# Changing a nanobody against acetolactate synthase small subunit

The target is the acetolactate synthase small subunit from Erythrobacteraceae.

Target sequence: MVISKELPADLAAKAQRRNWYTRENAEQLLDWIEETGQRFLGVDVAQAQDDGSWLLIDEGLDLSRQTENFEAVRRGRQFIGEYDGEGRMFAPVWQDRGA

Starting nanobody, numbered sequentially along its chain: DVQLVESGGGLVQAGGSLRLSCAASGFTLSDYHNYWGRQAPGKGREWVSGISSDGIDIYYASSVKGRFTISRDNAKNTLYLQMNNLKPEDTALYYCATRDRIFFFASDDFSYWGQGTQVTVSS

All structures and effects on binding here are computed predictions, not laboratory measurements.

## Trial 1: F105T + S107N

What happens when the binder's CDR3 takes threonine at 105 and asparagine at 107?

Prediction: F105T + S107N is expected to be helpful and becomes the parent, the design that further changes build on. F105 lay against target L56, D58 and E59. T105 instead sits against target G60, L61 and D62 and hydrogen-bonds to D44 through backbone and side chain. Binder F103 and F104 also gain packing on D44, while N107 loses serine's hydrogen bond to target D62. The reseated loop may explain the gain, but neither change is isolated.

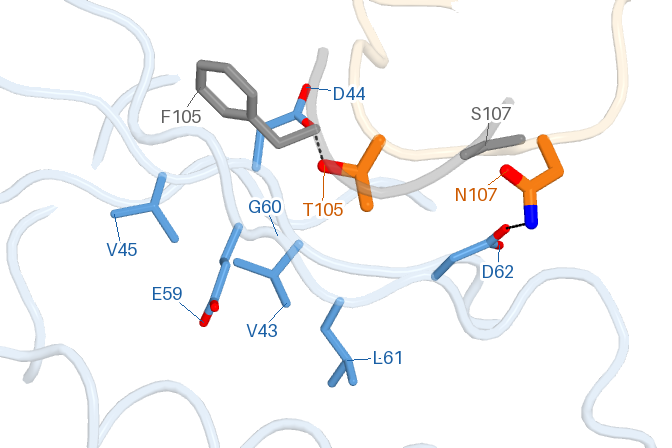
F105T + S107N near target D44, G60, L61 and D62, with old side chains gray, new ones orange and target residues blue. Throughout, dashed lines are the polar contacts of just the one model drawn; the text counts only contacts that most of the models share.

## Trial 2: I102L

Does the branching of this CDR3 side chain matter?

Prediction: I102L is expected to be harmless, with no gain, so the parent stays. Isoleucine only grazes target D44 and V93. Leucine does likewise and brushes W20, probably too lightly to matter.

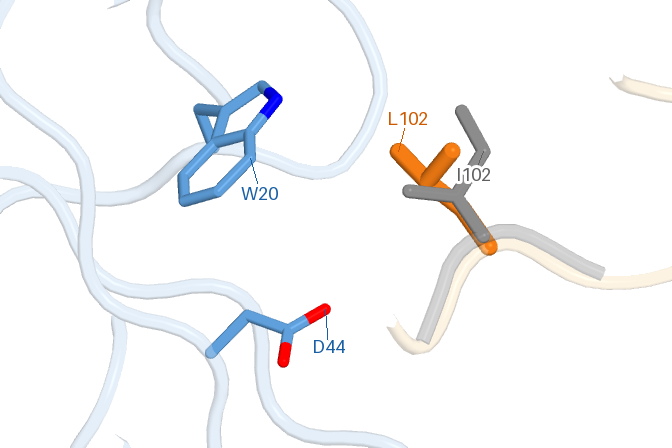
I102L beside target W20 and D44.

## Trial 3: I58K

What does a positive charge do at position 58 of CDR2?

Prediction: I58K is modelled as tolerated but is not kept. Both residues form a backbone-to-backbone hydrogen bond with W54, in a target strand, which likely leaves the side chain free to vary.

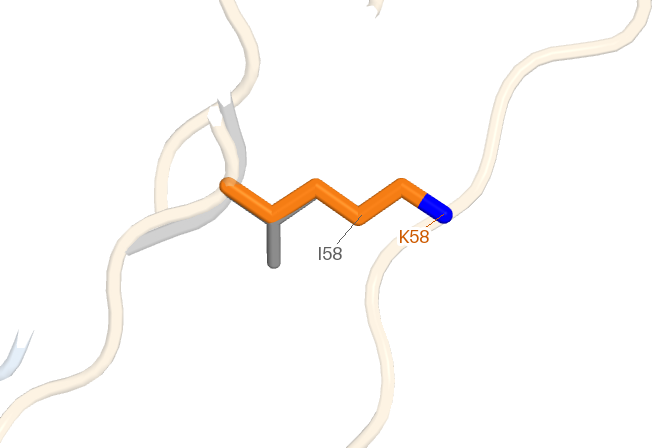
I58K, with no target residue close enough to draw.

## Trial 4: F104N + D108Q

How does CDR3 fare with amides replacing a ring and an acid?

Prediction: F104N + D108Q is computed to be very harmful. F104 rested on target D44 and L56, with a backbone hydrogen bond to D44, which N104 merely skims. Q108 loses the salt bridge to target R65, and binder T105 loses its side-chain bond to D44. Lost packing, lost charge pairing or both could be responsible.

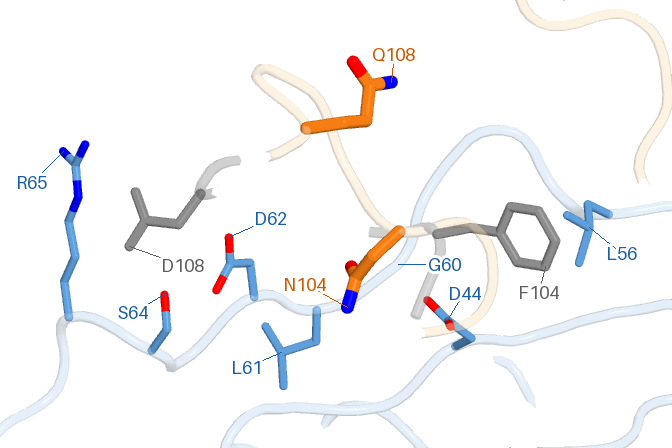
F104N + D108Q with target D44, L56 and R65.

## Trial 5: D57Q + A106R

Suppose CDR2 trades an acid for an amide while CDR3 gains an arginine?

Prediction: D57Q + A106R is expected to be severely damaging. In the parent, D57 forms salt bridges with target loop residues R17 and R18 and hydrogen-bonds to W54, while A106 lightly touches target D62. Neutral glutamine cannot form those bridges, but the variant cannot be placed reliably, so its contacts are unknown.

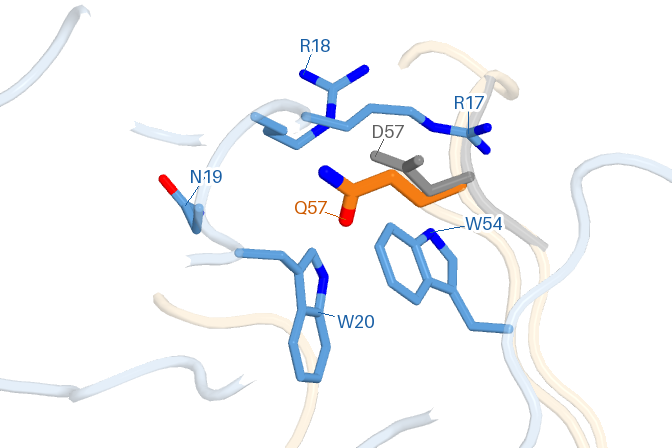
D57Q laid onto the parent's pose, near target R17, R18 and W54.

## Trial 6: D57G + A106F

What about glycine and phenylalanine at the same positions?

Prediction: D57G + A106F is also modelled as very harmful, with no dependable binding arrangement. Glycine removes the carboxylate facing the target arginines. Both trials also enlarge binder residue 106, however, so crowding there remains another explanation.

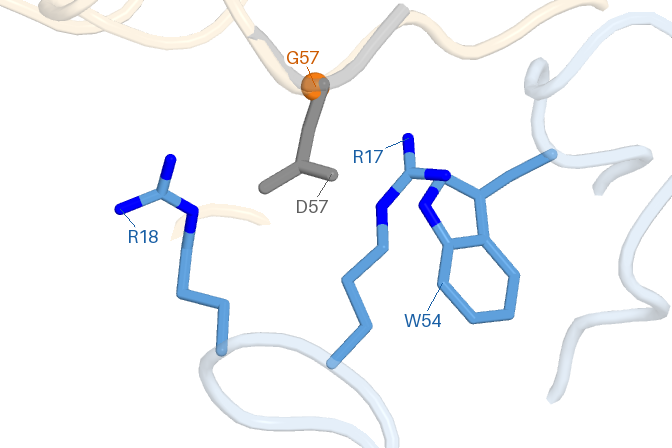
D57G overlaid on the parent's pose, beside target R17, R18 and W54.

## Trial 7: I58R + A106S

How are arginine at 58 and serine at 106 received?

Prediction: I58R + A106S is computed to be harmless, and the parent stands. R58 keeps the backbone bond to target W54, as lysine did. S106 stays small and only brushes target D62 and S64, apparently adding little to alanine's light contact.

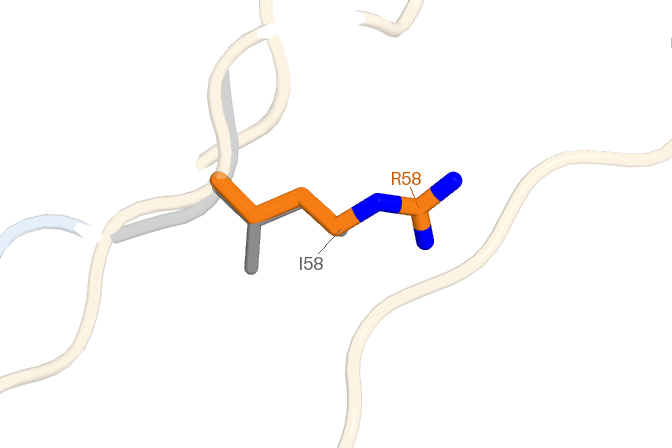
I58R, with no target residue near enough to show.

## Trial 8: Y59E

What follows when a CDR2 tyrosine becomes glutamate?

Prediction: Y59E is expected to be highly damaging. Y59 lies against target W20, W54 and L56 and hydrogen-bonds to W20, whereas the variant has no trustworthy placement. This single change suggests that the hydrophobic patch needs a broad ring and poorly accommodates a charge.

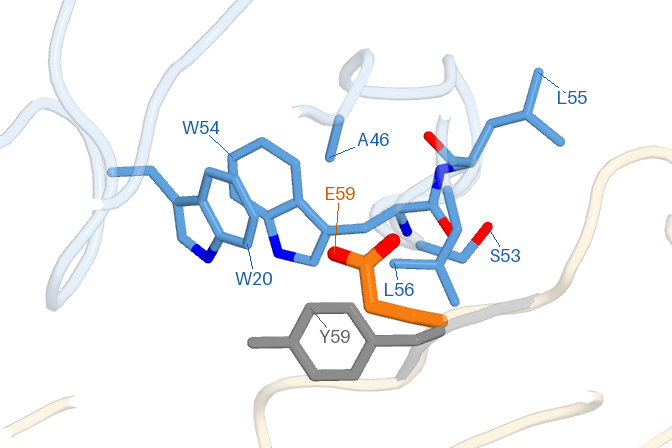
Y59E laid onto the parent's pose, among target W20, W54 and L56.

## Trial 9: F103N + T105Q

What do amides do at CDR3 positions 103 and 105?

Prediction: A harmful effect is expected from F103N + T105Q. F103 covered target strand residues L41, G42, D44 and V93, while N103 makes only faint contact with D44 and V93. Q105 keeps the backbone bond to target D44 and packs against G42, L61 and D62, but lacks threonine's side-chain bond. The missing ring is a plausible cause, though not an isolated one.

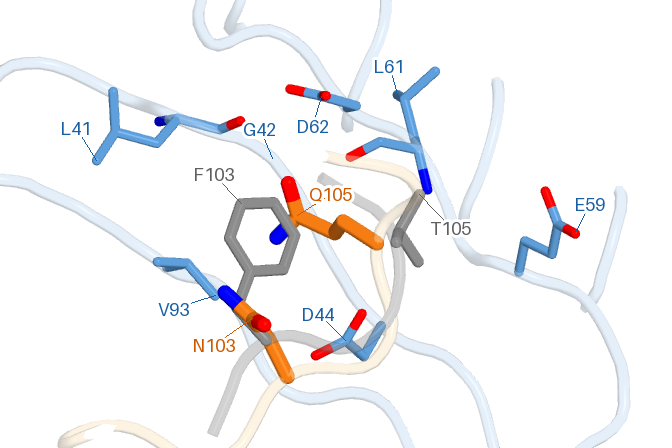
F103N + T105Q near target L41, G42, D44 and V93.

## Trial 10: Y59A + F103Y

What if position 59 gives up a tyrosine and position 103 acquires one?

Prediction: Y59A + F103Y is modelled as severely damaging, and no credible complex emerges. Alanine cannot cover the target tryptophans as Y59 did. That fits the Y59E result, although Y103 may contribute.

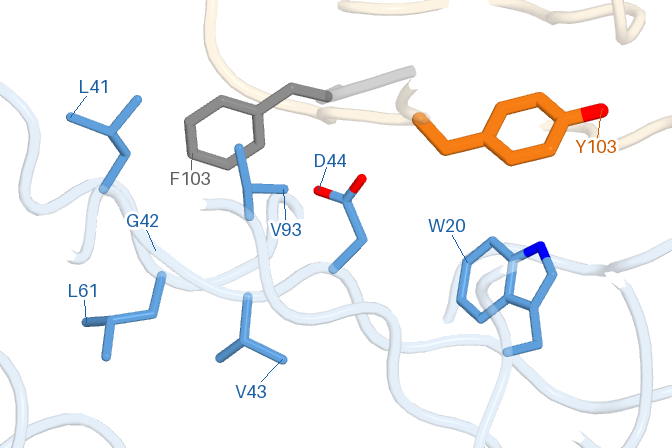
F103Y with target L41, G42, D44 and V93.

## Trial 11: F103Y + F104Y

How does adding a hydroxyl to each of these CDR3 rings play out?

Prediction: F103Y + F104Y is computed to be harmful. Y103 gains hydrogen bonds to target D62 and the L41 backbone but stops packing on G42. Y104 keeps its backbone bond to target D44 but loses its packing there. New hydrogen bonds may not repay the cost of taking hydroxyls out of water and disturbing the fit.

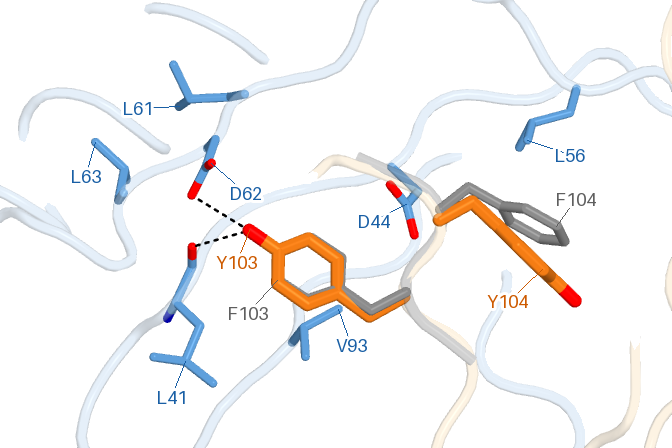
F103Y + F104Y beside target L41, D44, L56 and D62.

## Trial 12: I56Y + T105P

What comes of a tyrosine in CDR2 and a proline in CDR3?

Prediction: I56Y + T105P is expected to be very damaging, leaving the binder's position uncertain. I56 only grazed target R17 and R18, while T105 bonded to target D44. Proline has neither a backbone NH nor a hydroxyl and restricts the loop, so it is the likelier culprit, but Y56 is not cleared.

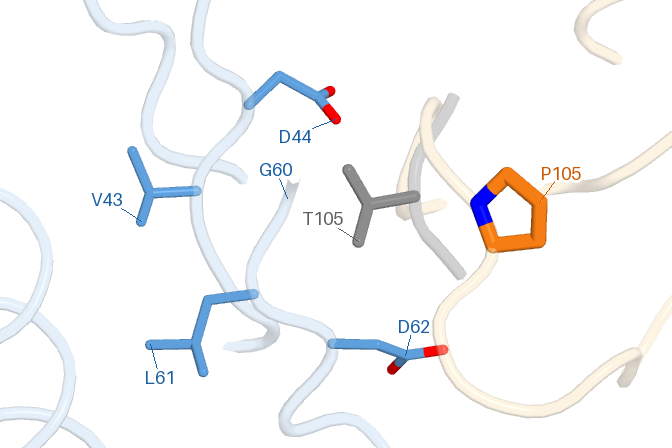
T105P near target D44, G60, L61 and D62.

## Trial 13: D57N + Y59E

Can CDR2's negative charge move from 57 to 59?

Prediction: A strongly harmful effect is computed for D57N + Y59E, with no reliable docking. The binder gives up both the charge facing target R17 and R18 and the ring against W20, W54 and L56. Y59E alone fares similarly, so this says little about asparagine.

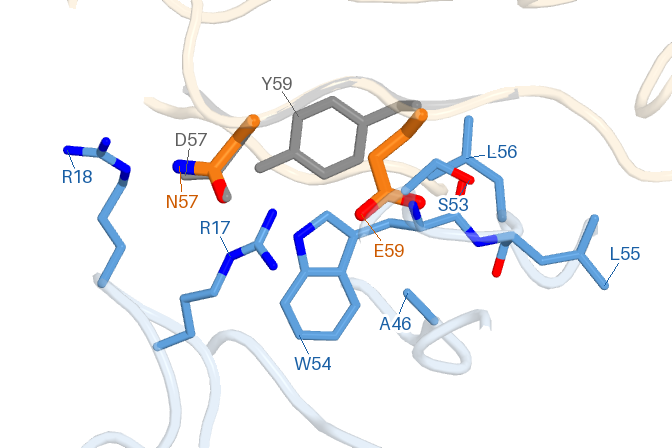
D57N + Y59E overlaid on the parent's pose, with target R17, R18, W54 and L56.

## Trial 14: I56W + F104W

What does tryptophan bring to positions 56 and 104?

Prediction: I56W + F104W is modelled as damaging. W56 gains a backbone hydrogen bond to target R17 and leans on R18, while W104 retains phenylalanine's contacts with target D44 and L56. The contacts do not explain the decline.

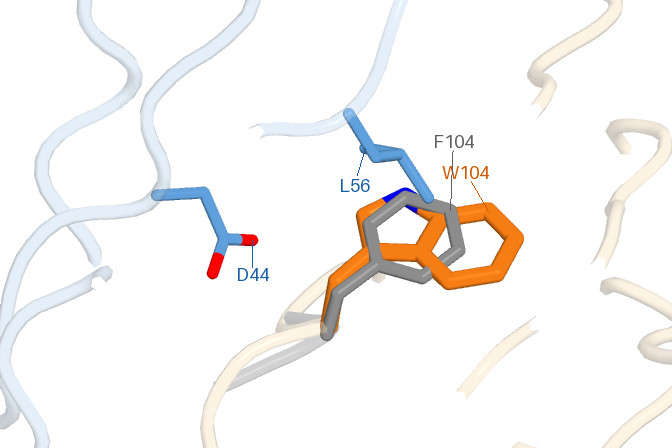
F104W beside target D44 and L56.

## Trial 15: S53D + I56E

How does CDR2 respond to two more acids?

Prediction: S53D + I56E is expected to be advantageous and becomes the parent. S53 had no stable contact and I56 only glancing ones. Now D53 forms a salt bridge with target R18, and E56 with target R17. Binder S52 also gains a hydrogen bond to target R18, and binder S62 to target D58. Charge complementarity probably drives the gain, though each change's share is unknown.

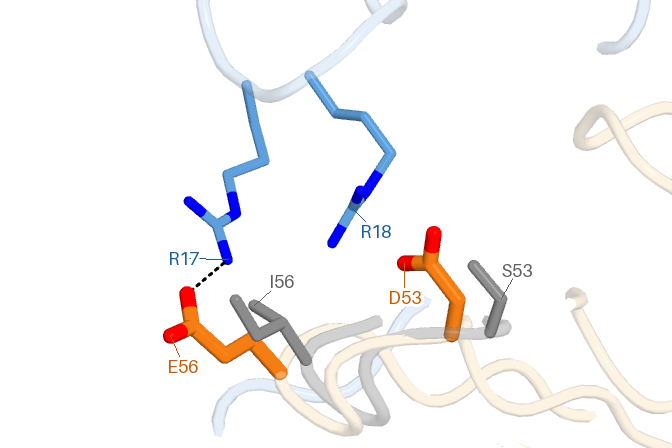
S53D + I56E with target R17 and R18.

## Trial 16: I102G + T105G

What happens with glycine at two CDR3 positions?

Prediction: I102G + T105G is computed to be very harmful. G102 still skims target D44 and V93. G105 keeps the backbone bond to target D44 but loses the side-chain bond and the packing on G60, L61 and D62. The binder shifts, and its D53 and E56 salt bridges disappear. A looser CDR3 may therefore unsettle CDR2 as well.

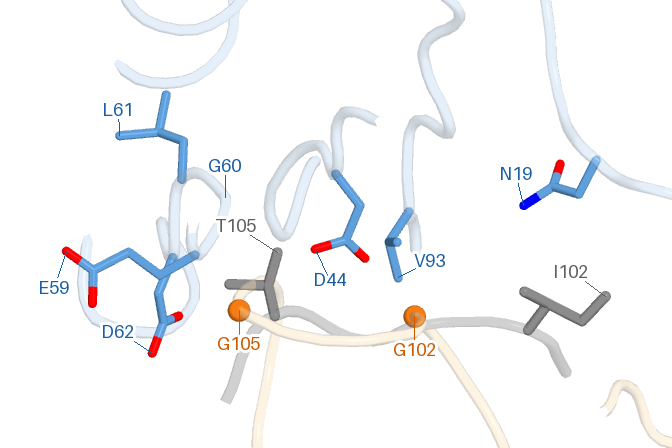
I102G + T105G near target D44, G60, L61, D62 and V93.

## Trial 17: D53K + D54K

And if two CDR2 charges are reversed?

Prediction: D53K + D54K is expected to be damaging. Both aspartates paired with target R18, and neither lysine finds a lasting partner. Binder E56 switches from target R17 to R18. The result is consistent with this basic loop preferring acidic neighbours.

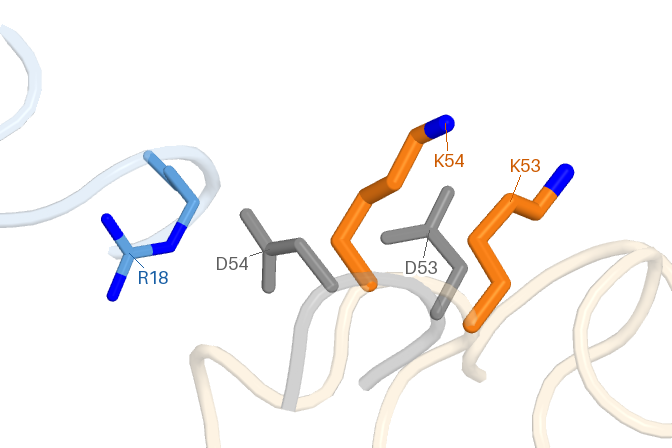
D53K + D54K beside target R18.

## Trial 18: T105F

What does the original phenylalanine do at 105 in the present parent?

Prediction: T105F is modelled as helpful and is kept. F105 retains the backbone bond to target D44 and the packing on G60, L61 and D62, and extends over L41, G42, V43, D44 and V93. This wider coverage seems to outweigh losing threonine's side-chain bond, binder S62's bond to target D58 and binder F103's contact with target L41.

In the starting design the same ring lay elsewhere, against target L56, D58 and E59. Its value thus appears to depend on the surrounding sequence, and trial 1 need not reflect any preference for threonine.

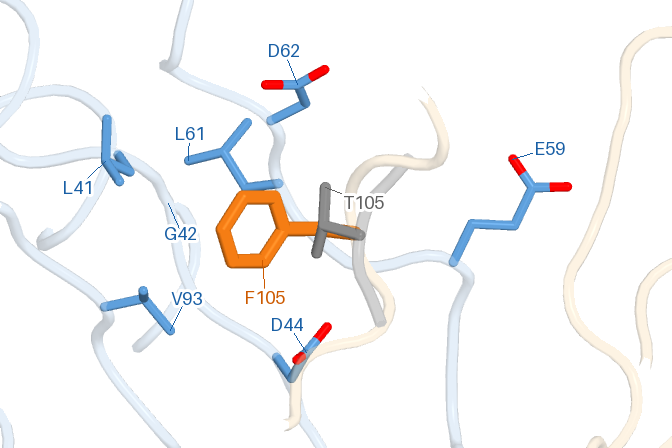
T105F among target L41, G42, D44, L61, D62 and V93.

## What this target wants from a binder

The best design comes from trial 18 and differs from the start by S53D + I56E + S107N. Its predicted binding is far better than the start's, and its interface is modelled with confidence.

Final sequence: DVQLVESGGGLVQAGGSLRLSCAASGFTLSDYHNYWGRQAPGKGREWVSGISDDGEDIYYASSVKGRFTISRDNAKNTLYLQMNNLKPEDTALYYCATRDRIFFFANDDFSYWGQGTQVTVSS

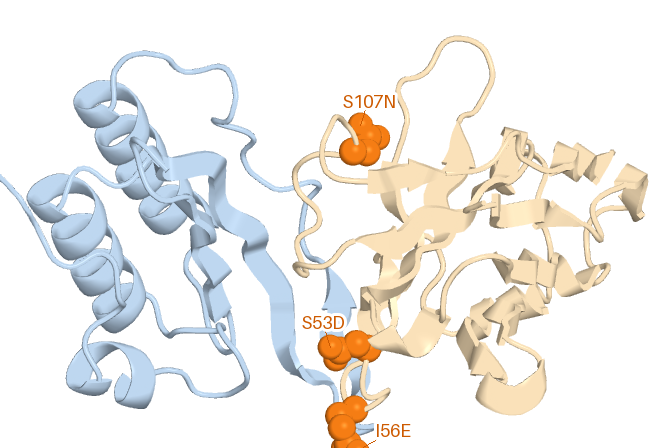
The final complex, with the target pale blue, the binder pale orange and the side chains that differ from the start as orange spheres.

The predictions favor an acidic CDR2 facing target R17 and R18. Binder D54 and D57 carry the salt bridges, supported by a hydrogen bond from S52. Acids at 53 and 56 help as a pair, although their bridges are not among the final model's main contacts.

Along the target strand containing W54 and L56, the models favor backbone pairing through binder I58 and framework Y60, with an aromatic ring at 59. Binder K65 pairs with target D51 nearby.

In CDR3 they favor phenylalanines: F103 on target V93, F104 on target D44 and L56, and F105 across target L41 to D44 and G60 to D62. Binder R101 bonds to the target W94 backbone, and binder D108 pairs with target R65 despite lying near the like-charged D62.

Leucine at binder position 102, basic residues at 58 and serine at 106 are predicted to be tolerated. The clearest thing to avoid is replacing the Y59 ring with an acid. Paired changes also argue against neutralizing or reversing the interface acids, shrinking or enlarging the rings at 103 and 104, glycine or proline at 105, and bulky residues at 56 or 106, though no single change there can take the blame.